# A nanobody against cyanobacterial TsaE

Our target was TsaE, a tRNA threonylcarbamoyladenosine biosynthesis protein from Cyanophyceae.

Target sequence: MNSQEFFLSLENAGATYNLGKSLGEILPAGSVILLEGNLGTGKTTLVQGIGAGLRIIETIDSPTFTLINEYFSGKIPLYHFDLYRLESSEIEALNLEIYWEGLEVPLGIVAIEWSEKLVYYPPDFLRICLSFSNVENTVEKTLHGRHARLISVGKLDLDLDLIRVC

Starting nanobody: EVQLVESGGGLVQAGGSLRLSCAASGRIDDDYVLGWFRQAPGKERTFVARIRWSIDLMYYADSVKGRFTISRDNAKNTVYLQMNSLKPEDTAIYYCAARRITRPPDEYDYWGQGTQVTVSS

Modelled complex:
Amino acid sequence: MNSQEFFLSLENAGATYNLGKSLGEILPAGSVILLEGNLGTGKTTLVQGIGAGLRIIETIDSPTFTLINEYFSGKIPLYHFDLYRLESSEIEALNLEIYWEGLEVPLGIVAIEWSEKLVYYPPDFLRICLSFSNVENTVEKTLHGRHARLISVGKLDLDLDLIRVC
Amino acid sequence: EVQLVESGGGLVQAGGSLRLSCAASGRIDDDYVLGWFRQAPGKERTFVARIRWSIDLMYYADSVKGRFTISRDNAKNTVYLQMNSLKPEDTAIYYCAARRITRPPDEYDYWGQGTQVTVSS
């Protein structure tokens, strides 16, 4: 399994949103984004940004209770999942692979919140781990910001050096 | 045209720390990546770390992850490499380099002259 790991400092929620927007602009159809992080670290904000990058016109809300929200108004579809409320057997029953295989639904971007609950993974994905700034950075101006670890796995055709957050 | 001047190298005992600076001048803007490379005696130049000029997007070689930190201060047109927990195998000439984001990731167009780091046991 090939992987690369990048580190990104995000000063505020706007930077998280703009990261998502940049990803929506550059990621191809069939891309899977796995979002990890504690409550309040910005996972849904990042997905709202992805929607903006895709030019989706609907309001993007977390699908915590609906399990999935599908958006077709933009450049390519956005499939937004939230696994927070699910157990492993329920996740297996979702057949998530349909959304990245391209046989039954049109390919788009799959964004999965609480993806650490997954029991199986696509061959190619971008994992984004969001966290609050570390306490050891107490003298830095990013003390109360966010950190993102971006881990590309598999054969992603993605140049992360092209990302914009401003 | 971008010009790069490294400083901060020297002799340090194993376990010690050094901070390298790379002063950038000329036409540098938001579309640049700055990085650090090193070359040990008799070996090929190898990648150490890189950072985007406009944002704190950072990437590290596995051999330095957790020990080295790259950072930037755009007000001073400077990129830093903080090197902690130094080992004798970190002994090398350290080079600062720059490329535009549109260049292939391993193709840097601008290079400094290097600064020597020597780690004694």

The site combined a strand of the target, around E5, F6, F7 and L8, with a helix and loop stretch from D159 to R164. The nanobody's CDR2 lay along the strand, while side chains from all three CDRs reached the second stretch. We numbered each chain sequentially, without an antibody numbering scheme.

All structures and effects on binding here were computed, and none was measured. Each trial began from the best design so far, which we call the parent.

## CDR2 and the target strand

The first trial changed Y to R at position 59, and predicted affinity increased. The binder's Y59 had rested against the target's E5 and F6, whereas arginine kept only the contact with F6. A positive charge near the acidic E5 may have helped, although no new salt bridge appeared. We carried R59 forward.

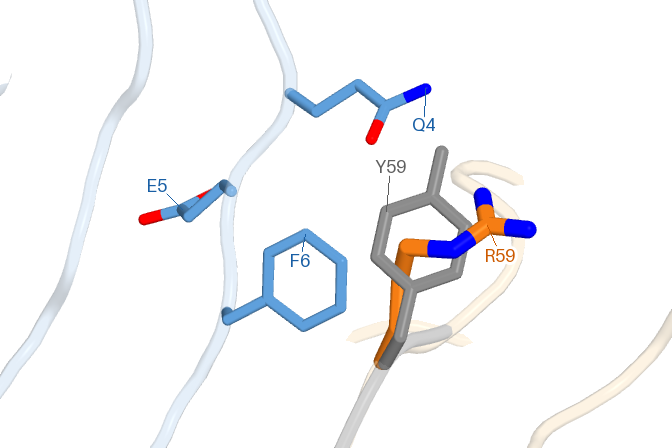
Y to R at position 59 beside the target's Q4, E5 and F6, with the old side chain gray, the new one orange and target residues blue. Here and below, any dashes link polar atoms that lie close in one sampled model; the description keeps to bonds found in a majority of the models.

Next came R to L at position 52, D to I at position 56 and L to Y at position 57, together expected to reduce affinity sharply. In the parent, R52 hydrogen-bonded to the backbone of the target's D161 and I163, D56 made a backbone hydrogen bond with S9, and L57 lay against F6 and L8. The variant had no reliable bound arrangement, and this trial alone could not say which change was responsible.

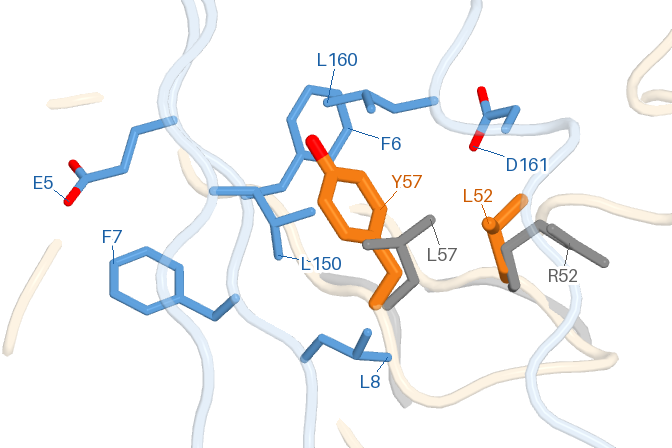
L to Y at position 57 and R to L at position 52, overlaid on the parent's pose near the target's F6, L8, L160 and D161.

With I to M at position 55, predicted affinity decreased. Isoleucine had touched the target's V165, and the longer methionine reached I163 as well. The contacts therefore did not explain the loss, though ordering a more flexible side chain may have carried a cost.

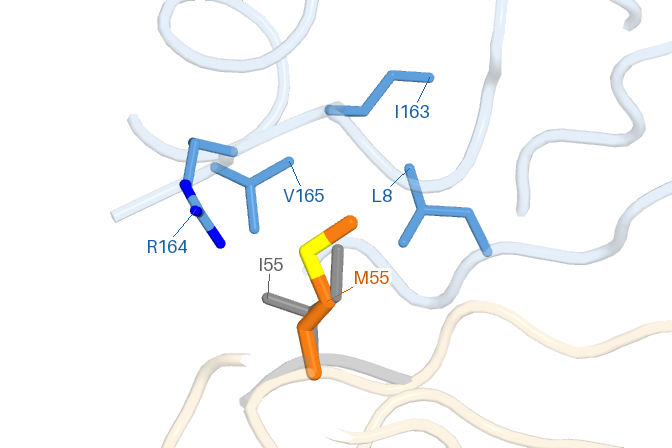
I to M at position 55, with the target's L8, I163, R164 and V165.

Changing M to L at position 58 left predicted affinity about the same. Like methionine, leucine lay against the target's F7 and kept the hydrogen bond between their backbones. Nearby, the binder's D56 stopped packing against S9. The parent stayed in place.

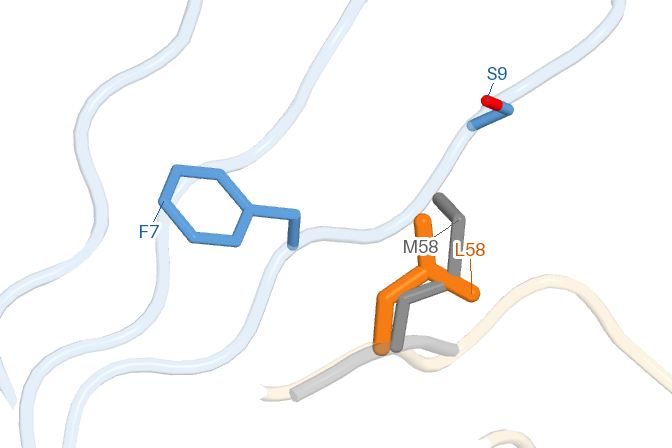
M to L at position 58, beside the target's F7 and S9.

For M to I at position 58, predicted affinity was again essentially level. Isoleucine kept the backbone bond to F7 but lost the packing against it, while the binder's I55 gained contact with the target's L8. This suggested that the backbone pairing mattered more than the exact hydrophobic side chain. We retained M58.

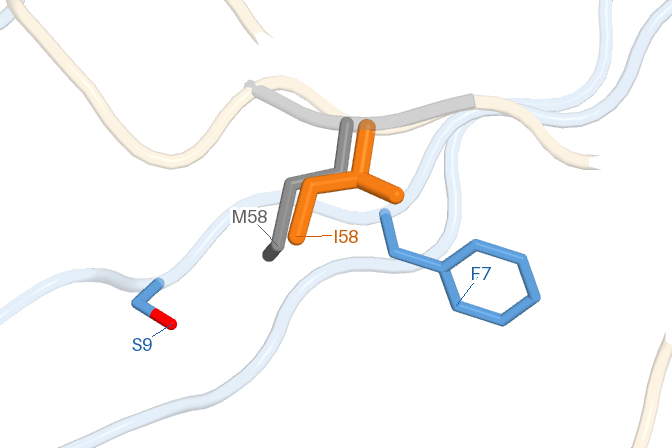
M to I at position 58, beside the target's F7 and S9.

## CDR2 and the target's D161 to V165

On its own, R to L at position 52 was expected to reduce affinity greatly. Arginine had lain against the target's D161 and hydrogen-bonded to the backbone there and at I163. Leucine's side chain cannot donate hydrogen bonds, and no convincing complex emerged. This change would have been enough to account for the second trial's result.

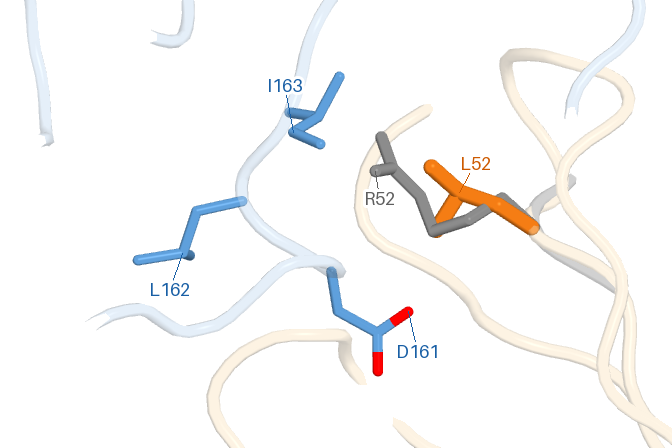
R to L at position 52, overlaid on the parent's pose by the target's D161, L162 and I163.

We then combined I to P at position 55, D to R at position 56 and M to I at position 58, and predicted affinity decreased steeply. The parent's residues had contacted the target's V165, S9 and F7, respectively, but the variant could not be placed with confidence. Since I58 alone had been neutral, suspicion fell on the backbone restriction of proline, the charge reversal at 56, or the combination.

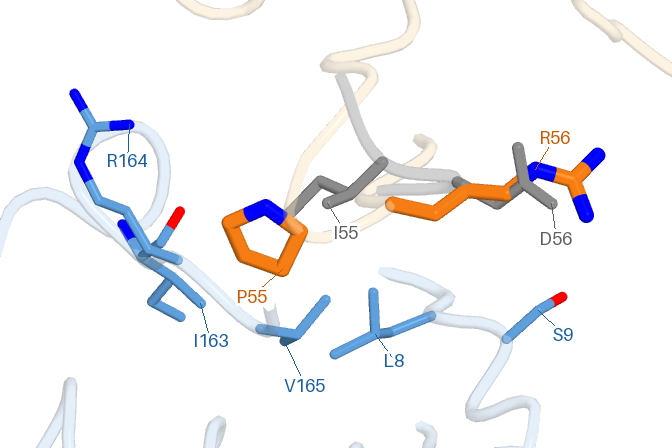
I to P at position 55 and D to R at position 56, overlaid on the parent's pose near the target's L8, S9, I163 and V165.

R to Y at position 52 also brought a large decrease in predicted affinity, with no dependable pose. Tyrosine can donate a hydrogen bond, but its rigid, neutral ring was probably a poor substitute for a flexible, positive side chain reaching the target's backbone beside D161.

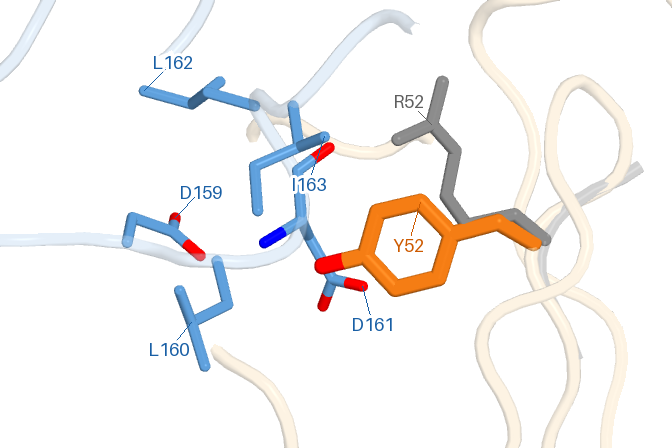
R to Y at position 52, overlaid on the parent's pose along the target's D159 to I163.

The change of S to G at position 54 was expected to enhance affinity. Neither residue made lasting contact with the target. Elsewhere, the binder's I55 gained packing against the target's L8, and its D31 lost a salt bridge to R164. Glycine permits backbone angles that serine disfavors, so it may have let CDR2 settle more comfortably. This variant became the parent.

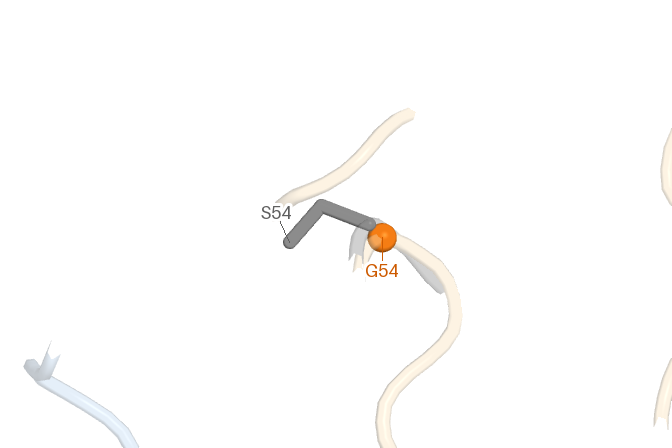
S to G at position 54, with no target residue near enough to be drawn.

## Around D161 and the neighboring hydrophobic patch

When we changed R to E at position 50, predicted affinity decreased sharply. Arginine had formed a salt bridge with the target's D161, and glutamate would bring a negative charge toward that same carboxylate. Repulsion was a plausible reason why no credible complex formed in the model.

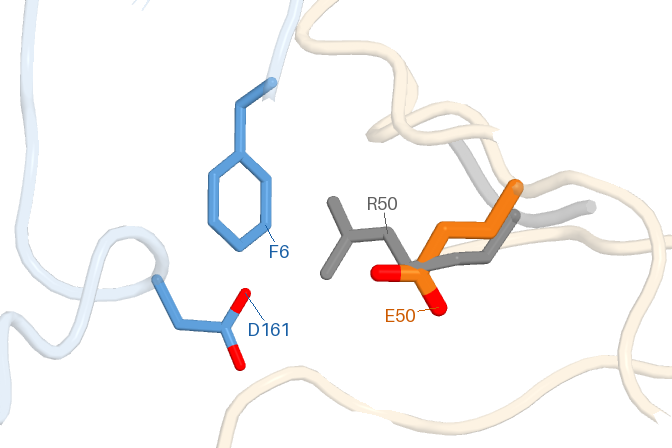
R to E at position 50, with the target's F6 and D161.

R to L at position 50 was likewise expected to reduce affinity greatly. Leucine added no opposing charge, yet the pose was again uncertain. Losing arginine's salt bridge to D161 thus seemed costly even without repulsion.

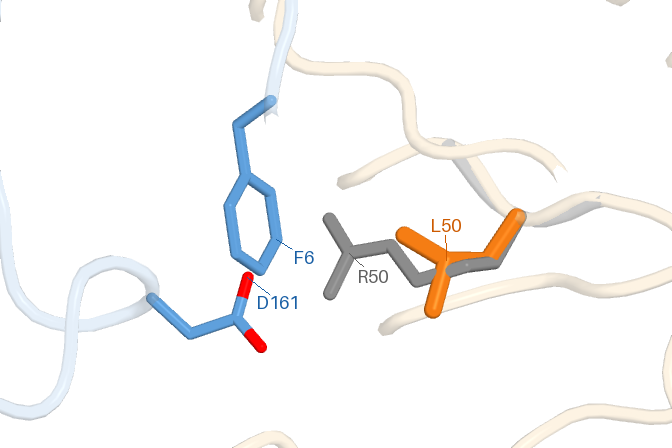
R to L at position 50, overlaid on the parent's pose near the target's F6 and D161.

Predicted affinity fell a long way with L to F at position 57. In this parent, leucine nestled among the target's F6, L8, L160 and I163, bridging both parts of the site. Phenylalanine gave no trustworthy pose, perhaps because its ring was too large for that space. The earlier tyrosine might have faced the same problem, though it was never tested alone.

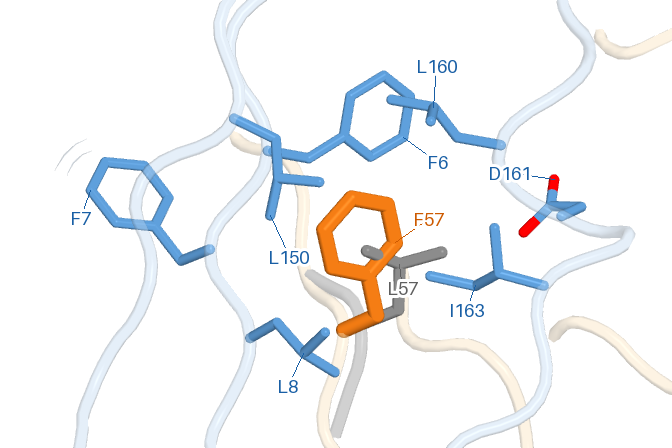
L to F at position 57, overlaid on the parent's pose among the target's F6, L8, L160 and I163.

In CDR3, I to F at position 101 produced another large decrease in predicted affinity. Isoleucine had by now come to rest against the target's D161. With no well-defined complex to inspect, we could only infer that the ring crowded this region.

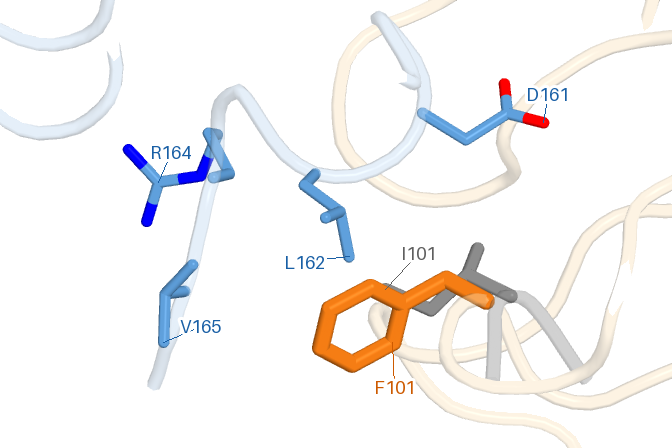
I to F at position 101, near the target's D161, L162, R164 and V165.

The next trial combined R to K at position 52, M to L at position 58 and R to K at position 99, and predicted affinity increased. K52 kept the hydrogen bond to the backbone of the target's I163, and traded the one at D161 for packing against that residue. L58 preserved methionine's contacts with F7. K99 only grazed D161, where arginine had made a salt bridge.

Elsewhere, the binder's D31 regained its salt bridge to R164, while D56 lost its backbone bond to S9 and L57 its contact with L8. L58 had been neutral in an earlier parent, but no single change could be credited here. We carried all three forward.

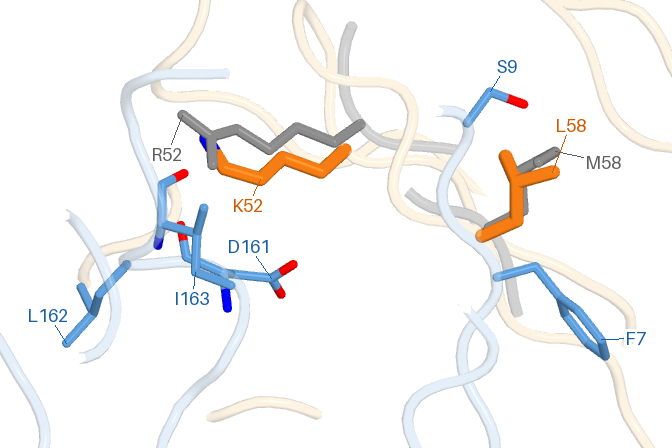
R to K at position 52 and M to L at position 58, with the target's F7, S9, D161 and I163.

R to K at position 50 was expected to reduce affinity severely. Lysine still made the salt bridge to the target's D161, but the nanobody shifted its pose. Charge alone was apparently insufficient, and arginine's reach and broad guanidinium group may have set the geometry. We kept R50.

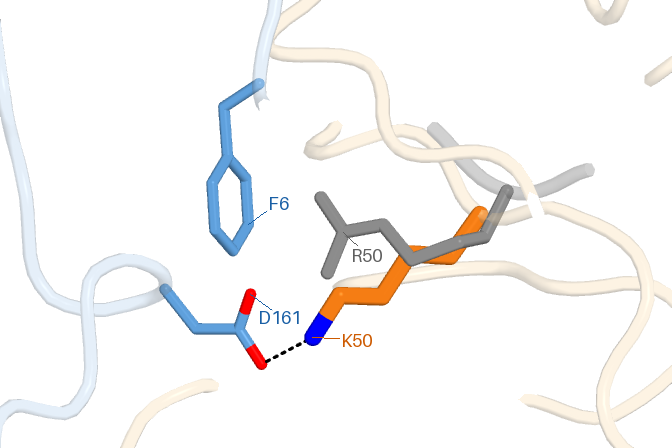
R to K at position 50, with the target's F6 and D161.

## The whole interface

The best design carried K52, G54, L58, R59 and K99. Its predicted affinity was far above that of the starting nanobody, though the modelled interface was only moderately certain.

Final nanobody: EVQLVESGGGLVQAGGSLRLSCAASGRIDDDYVLGWFRQAPGKERTFVARIKWGIDLLRYADSVKGRFTISRDNAKNTVYLQMNSLKPEDTAIYYCAAKRITRPPDEYDYWGQGTQVTVSS

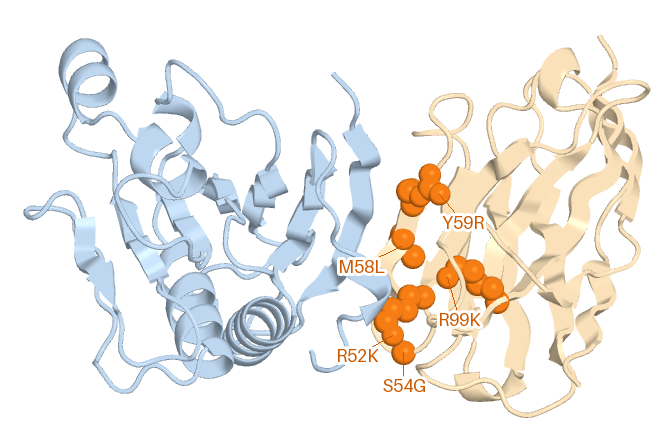
The final complex, with the target pale blue, the binder pale orange and side chains that differ from the start as orange spheres.

Around the target's D161, the predictions favored arginine specifically at binder position 50, and a flexible, positive hydrogen-bond donor at 52 to reach the I163 backbone. The binder's V33 and I101 packed against D161, while a salt bridge from position 99 appeared dispensable.

Along the strand, they favored backbone pairing between binder position 58 and the target's F7, with methionine, leucine or isoleucine all tolerated. The binder's L57 and R59 lay against F6, Y60 against F7, and I55 against L8 and I163, with glycine preferred at 54. Salt bridges from the binder's K65 to E5 and D31 to R164 flanked the interface, although neither position was varied.

The predictions argued against replacing R50, even with lysine, and against leucine or tyrosine at 52, methionine at 55, and phenylalanine at 57 or 101.